# Minibinder variants against a mycobacterial DUF1877 protein

The target is a DUF1877 domain-containing protein from Mycobacterium talmoniae.

Target sequence: MGVKYEYFLAETDESAAQMLETGPTDGVLGPDPVTELVSLEAILKGLDPSSDEAMLLMSRPGHGRTLANDGTDSVMILGVLDEAVSLIATAEPDRITSAMQPWAETEELAGRVTAAELAEVTEILRALFERALVANGGVYVRLSL

Starting binder: MKRSRFLESRSEFDFILLLQLMAILEKLKDIPEESEDYKKSLEEMLEEFKEFKEEKREFYKKQ

Structure prediction before any mutation:
């Protein structure tokens, strides 16, 4: 048993929060939206993910925002910043490909995943994020143990 | 086709560290950005994120 992060679409923060109990039916497993996805954002912005500048992305209003949790903090609904969704969805394919090895090498991924595995996950996530843009909705994550 | 170990091998340790960091992020939202308290909280966040990275790396080296 372990922690998983299910990415899903919702029209609003309020509708996303309603997924706390049942979970999304069409969720996509992905990276930690707070600490792992932010390093991909940094790389796509041309930053060194170990730099203070990259780490300051964590301080953006709404980063890591919690929309719902159960009473034991074992299930939570988080929002992904719209600017993160847009950046990742619309980045040129060559930029995405070039980012996979540096992202795999970040300390928070701890050598647990290859660039090839990240590329597979990222393609699925980019399709989801693009759907959010087309629908004028948001991207959310159900975090569960 | 191999299943991704990345998606399946997530430890409860990862979650504990994440919650600690998220508590700091939650604190930031209530502090005026021009205040000295905000600057101090940003420095705390940077330190905690650096520690988060190192603790996670060391945890998985032992696995």

Every structure and every effect on binding described here comes from computation, not from experiment.

## The N-terminal loop and its neighbours

Q: What happens when the binder takes F6R, S9I and F15H together?

A: The variant is far less likely to bind, by the model, so the starting design remains the running best. Binder F6 packs against target P31, E36, L109 and V113, a mostly nonpolar patch that arginine gives up for a salt bridge with target E117. The new I9 only grazes target R112. In helix 1, H15 keeps part of the old ring's packing and hydrogen-bonds to the backbone of target D73. This variant alone cannot separate the three effects.

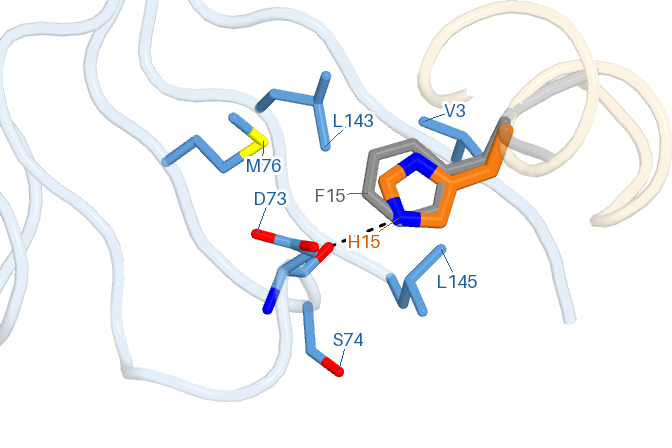
F15H near target V3, D73, M76, L143 and L145, with the old side chain gray, the new one orange and target residues blue. Dashes in these pictures mark polar contacts in a single prediction; only those that persist from model to model count as bonds in the text.

Q: How does R10M, in the same loop, fare?

A: The predicted effect is strongly negative. Binder R10 pairs its backbone with target V3, packs on V3 and Y5, hydrogen-bonds to the G30 backbone and forms a salt bridge with E36. Methionine is similarly long but uncharged, and the model cannot place the variant reliably. The missing polar contacts are a plausible cause.

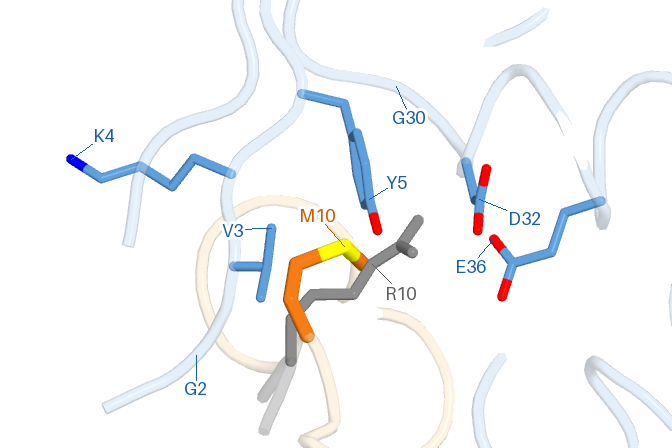
R10M with target V3, Y5, G30 and E36.

Q: What does F6Y do on its own?

A: By the model, binding becomes much less likely, and no dependable pose emerges. Tyrosine adds only a hydroxyl, so the patch around target P31, L109 and V113 may have little tolerance for a polar group. That would also fit F6R.

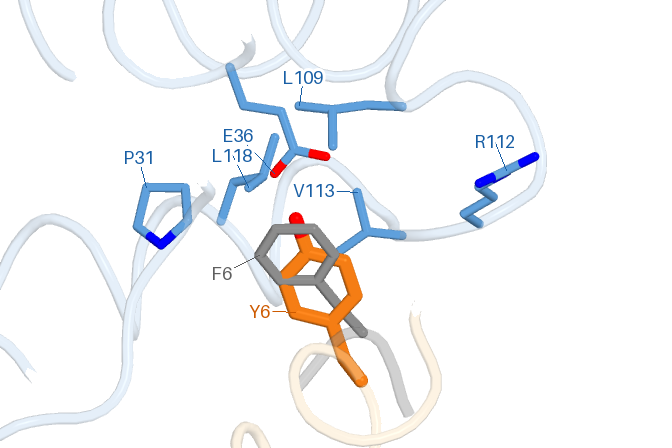
F6Y with target P31, E36, L109 and V113.

## The faces of the two helices

Q: What follows from M45Y and F49Y in helix 2?

A: The predicted effect is negative. Binder Y45 hydrogen-bonds to the backbone of target M55 and still touches M58, but loses the methionine's packing on L56 and S59. Y49 gains a hydrogen bond to target E108 and loses V38. The new polar contacts may not repay the lost packing, though neither replacement is tested alone.

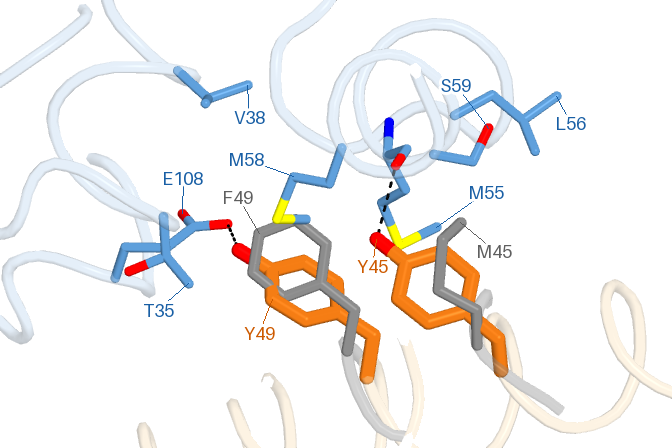
M45Y and F49Y with target T35, V38, M55, L56, M58, S59 and E108.

Q: What about L28K in helix 1?

A: This variant is far less likely to bind, by the model. Like leucine, lysine rests on target S59, and it adds a hydrogen bond to that residue's backbone. However, binder L21 and L25 both lose target M58, suggesting that the long, charged side chain unsettles the neighbouring nonpolar packing.

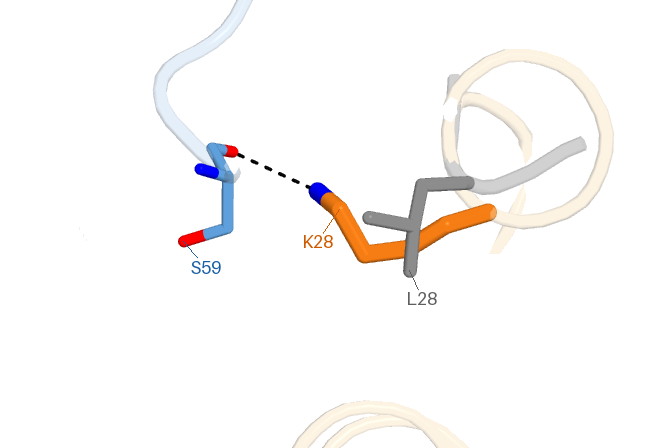
L28K beside target S59.

Q: How do R10Y and M22Q work out together?

A: The model makes binding less likely. Binder Y10 keeps the backbone pairing with target V3 and hydrogen-bonds to E36 and the D32 backbone, but cannot form a salt bridge. In helix 1, Q22 exchanges the methionine's packing on target V34 and L78 for hydrogen bonds to T66 and the G64 backbone. Either exchange could be costly.

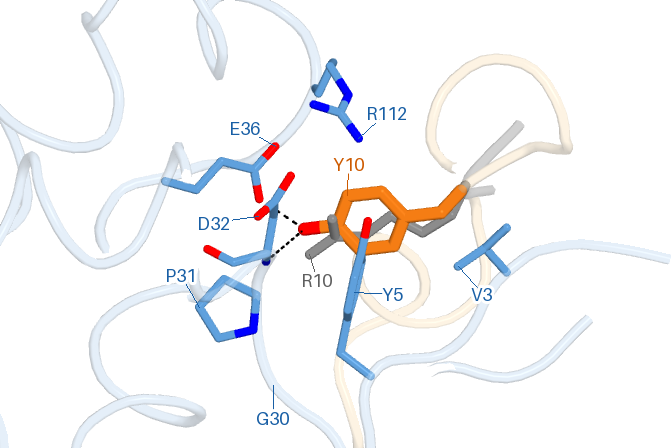
R10Y with target V3, Y5, D32 and E36.

Q: What is the result of S9I with E44K?

A: The predicted effect is large and negative, and the complex has no reliable pose. Neither binder S9 in the loop nor E44 in helix 2 has a steady target contact beforehand, so contacts do not explain the result.

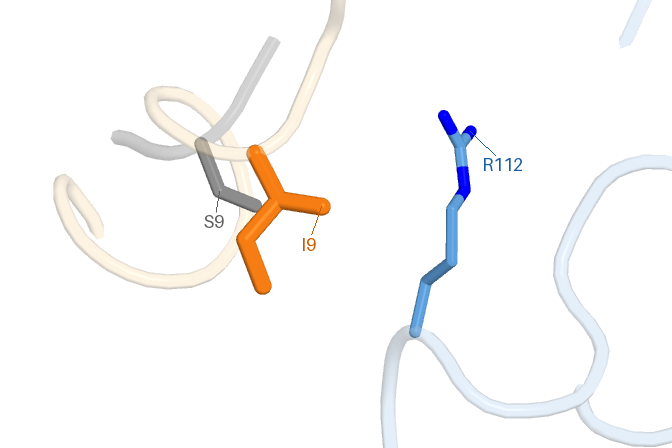
S9I near target R112.

## Helix 2 and the loops

Q: What does Y60F do near the end of helix 2?

A: Binding is much less likely, by the model, which finds no trustworthy placement. Binder Y60 packs on target A110 and R112. Removing its hydroxyl seems to matter, although the original contacts include no hydrogen bond that would explain why.

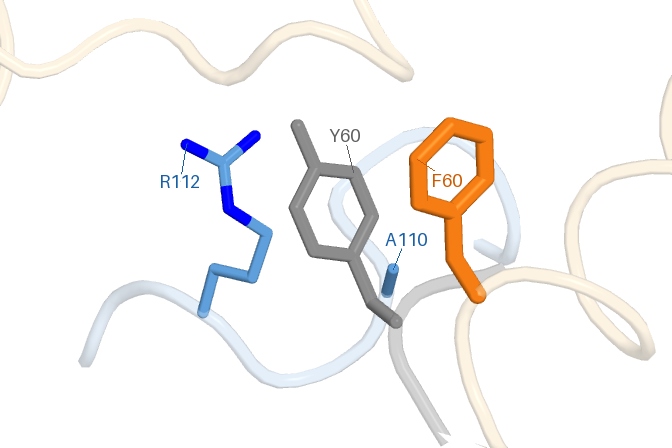
Y60F laid onto the earlier design's pose, beside target A110 and R112.

Q: How does E33P, between the helices, affect the design?

A: Its predicted effect is strongly negative. Both glutamate and proline merely brush target P61, so the contacts offer little explanation. Proline restricts the backbone and might alter how this loop positions the helices.

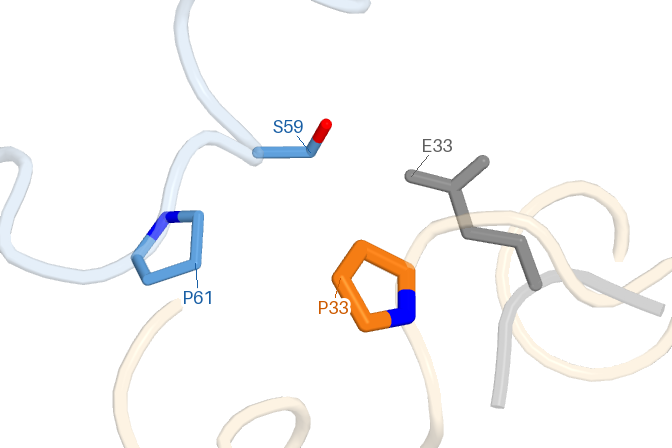
E33P near target S59 and P61, with the old binder laid onto the new pose.

Q: What happens with L7A, F49Y and K50S?

A: The variant is less likely to bind, by the model. Binder A7 gives up the leucine's packing on target L29, G30 and V121. Y49 again trades target V38 for E108, and S50 loses both the lysine's salt bridge with target D52 and its packing on M55. The cost cannot be assigned to any one replacement.

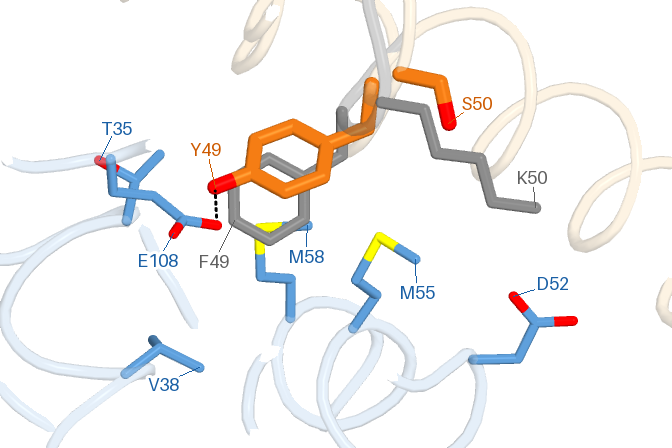
F49Y and K50S with target T35, V38, D52, M55, M58 and E108.

## Along helix 1

Q: What does F15H do by itself?

A: The predicted effect is positive, and this variant becomes the running best. Histidine keeps the packing on target V3, L143 and L145, gives up S74 and M76, and hydrogen-bonds to the D73 backbone. Binder L19 also comes to rest on target D73. A smaller ring with a polar nitrogen appears to suit a site where nonpolar side chains meet accessible backbone. The earlier triple variant therefore probably suffers from F6R, S9I or the combination.

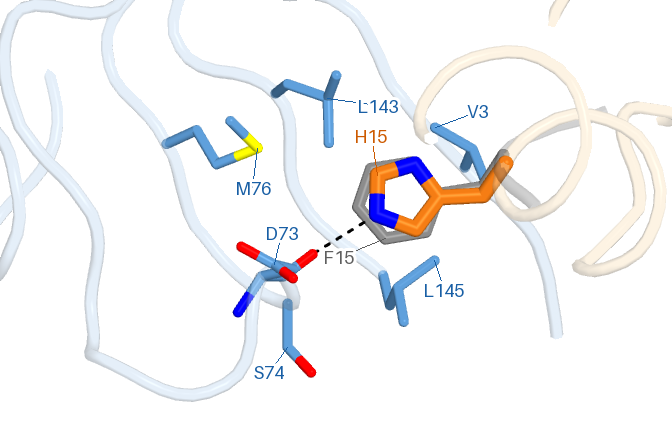
F15H with target V3, D73, S74, M76, L143 and L145.

Q: What do S11A and K29Q add to that design?

A: The predicted effect is about neutral, and neither is carried forward. Binder position 11 only grazes target V3 with either side chain. K29 hardly reaches target R65, whereas Q29 packs on P61 and hydrogen-bonds to the G62 backbone. Extra contacts evidently do not guarantee a predicted gain.

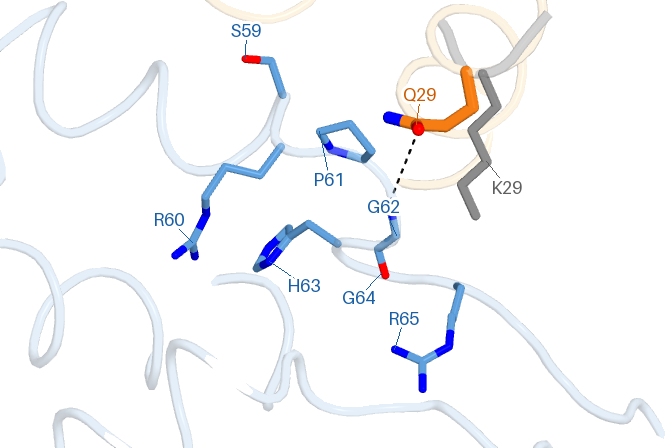
K29Q with target P61, G62 and R65.

Q: How does M22I fare?

A: By the model, it is far less likely to bind, and its pose is uncertain. Binder M22 packs against target V34 and L78. Isoleucine is also nonpolar, but shorter and branched near the backbone. Taken with M22Q, this suggests a need for both reach and nonpolar character.

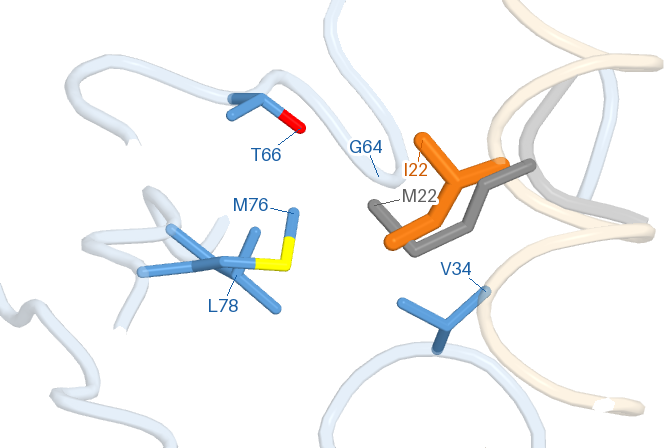
M22I with target V34, M76 and L78.

Q: What comes of D14E, L25I and K29Q together?

A: Binding becomes more likely, by the model, and all three join F15H in the running best. Binder D14 only skims target R112 in the preceding design, while the longer E14 forms a salt bridge with it, despite nearing the acidic D32 and E36. I25 keeps the packing on target M58. Q29 packs on target P61 and hydrogen-bonds to the backbones of S59, R60 and G62. Since K29Q brings no gain alongside S11A, it cannot simply take the credit.

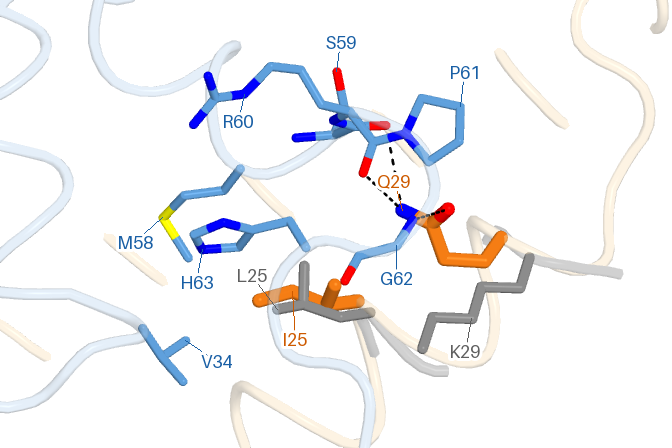
L25I and K29Q with target M58, S59, R60, P61 and G62.

## Helix 2, helix 1 and the N-terminal loop

Q: What does F52Y change in helix 2?

A: The predicted effect is negligible, so the running best keeps F52. Tyrosine still packs on target T35 and adds hydrogen bonds to D32 and T35. Meanwhile binder E14 loses its salt bridge with target R112 and binder L21 loses target M58, which may offset those additions.

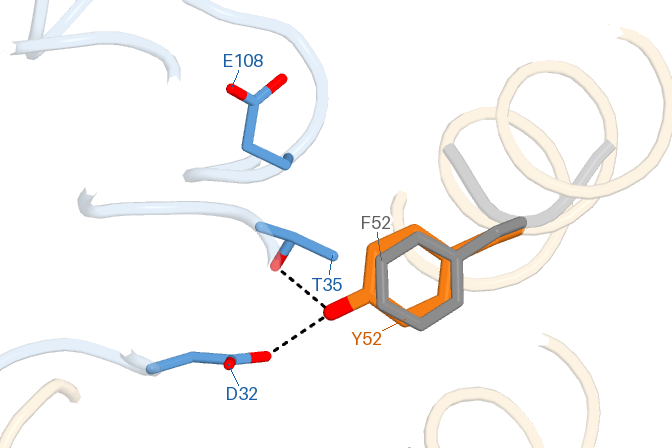
F52Y with target D32, T35 and E108.

Q: What about K50E, in the same helix?

A: The variant is much less likely to bind, by the model. Binder K50 forms a salt bridge with target D52 and packs on M55, whereas glutamate makes no lasting contact. Reversing the charge probably turns attraction into repulsion. K50S loses the same contacts.

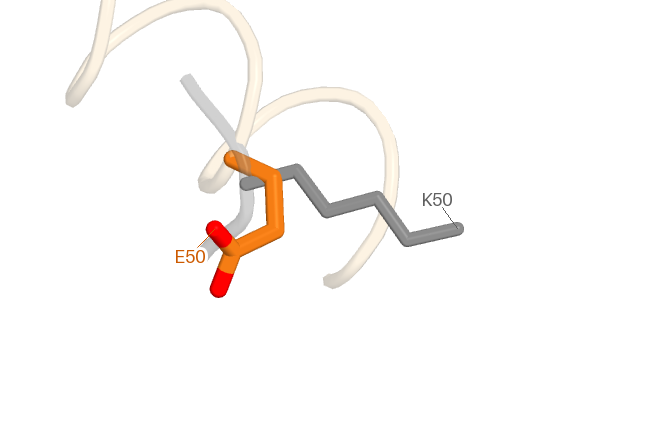
K50E with the old binder laid onto the new pose and no target residue close enough to be drawn.

Q: How does R10D play out?

A: Its predicted effect is negative. Aspartate loses the arginine's backbone pairing with target V3, its packing on V3 and Y5, and its salt bridge with E36. Methionine, tyrosine and aspartate all lack the positive charge, which points to a preference for a long, basic side chain here.

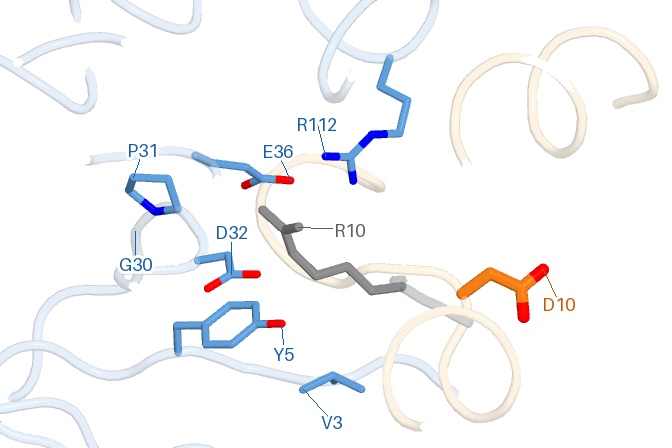
R10D with target V3, Y5, D32 and E36.

Q: And L7D, in the same loop?

A: By the model, binding is about as likely as before, and L7 stays. Aspartate keeps contact with target L29 but loses G30 and V121. The leucine's packing thus seems dispensable here, hinting that the earlier variant containing L7A suffers mainly from its other replacements.

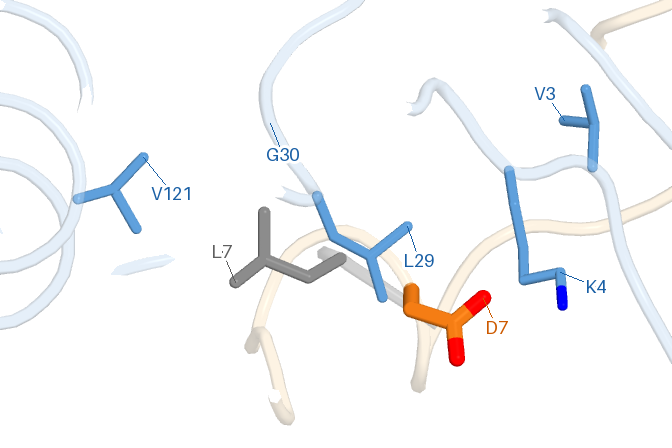
L7D with target L29, G30 and V121.

Q: What do L28V and L46I do, one in each helix?

A: The predicted effect is positive, and both enter the running best. Binder V28 retains only a light touch on target S59. I46 keeps the packing on target M55 and L56 and extends it to D52. Binder Q29 gains a hydrogen bond to the target H63 backbone, while binder E14 loses its salt bridge with target R112. A subtly better nonpolar fit is plausible, but neither replacement is isolated.

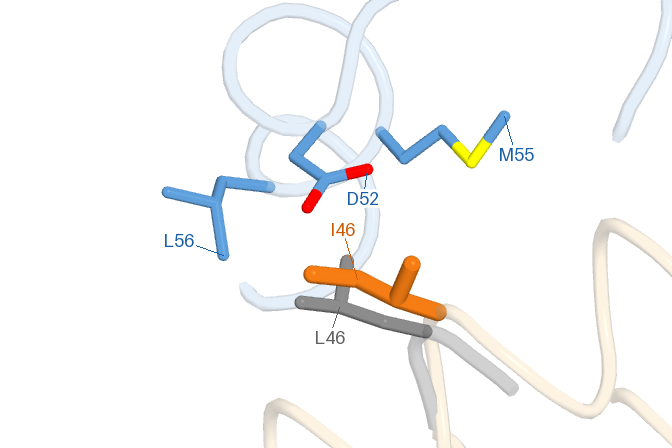
L46I with target D52, M55 and L56.

## The whole interface

The best design overall carries D14E, F15H, L25I, L28V, K29Q and L46I. Its interface is confidently modelled, and it is predicted to be far more likely to bind than the starting design.

Its sequence: MKRSRFLESRSEFEHILLLQLMAIIEKVQDIPEESEDYKKSLEEMIEEFKEFKEEKREFYKKQ

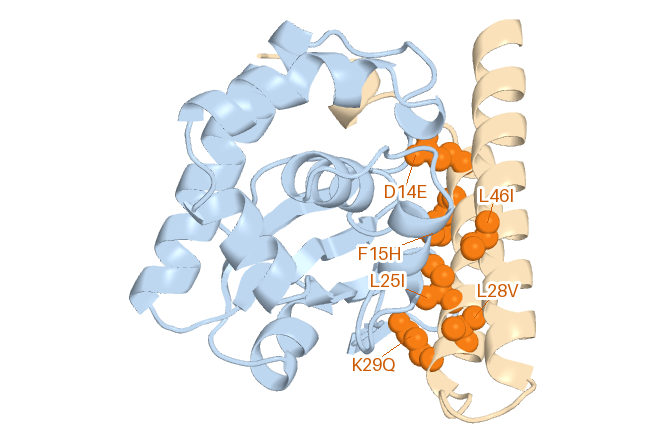
The whole final complex, with the target pale blue, the binder pale orange and side chains that differ from the start as orange spheres.

The predictions favor nonpolar packing framed by well-placed charges. In the binder's N-terminal loop, they favor phenylalanine at 6 against target P31, L109 and V113, and arginine at 10 against target V3, Y5 and E36. Position 7 is more forgiving.

In helix 1, histidine at 15 beside target D73 is the only gain traced to a single replacement. Methionine is favored at 22, reaching target V34 and L78. The best design also has nonpolar residues at 25 and 28, near target M58 and S59, and glutamine at 29 bonding to target backbone, though their separate contributions are unknown.

In helix 2, the predictions favor nonpolar residues at 45, 46 and 49 over target M55, L56 and M58, lysine at 50 opposite target D52, and tyrosine at 60 against target A110 and R112. Binder K53, K56 and R57 pair with target E108, E36 and E107, but are never varied.

The predictions argue against polar groups at binder position 6, losing the positive charge at 10 or 50, isoleucine at 22, lysine at 28, proline at 33 and phenylalanine at 60. S9I and F49Y also warrant caution, as both appear only in combinations predicted to bind less well.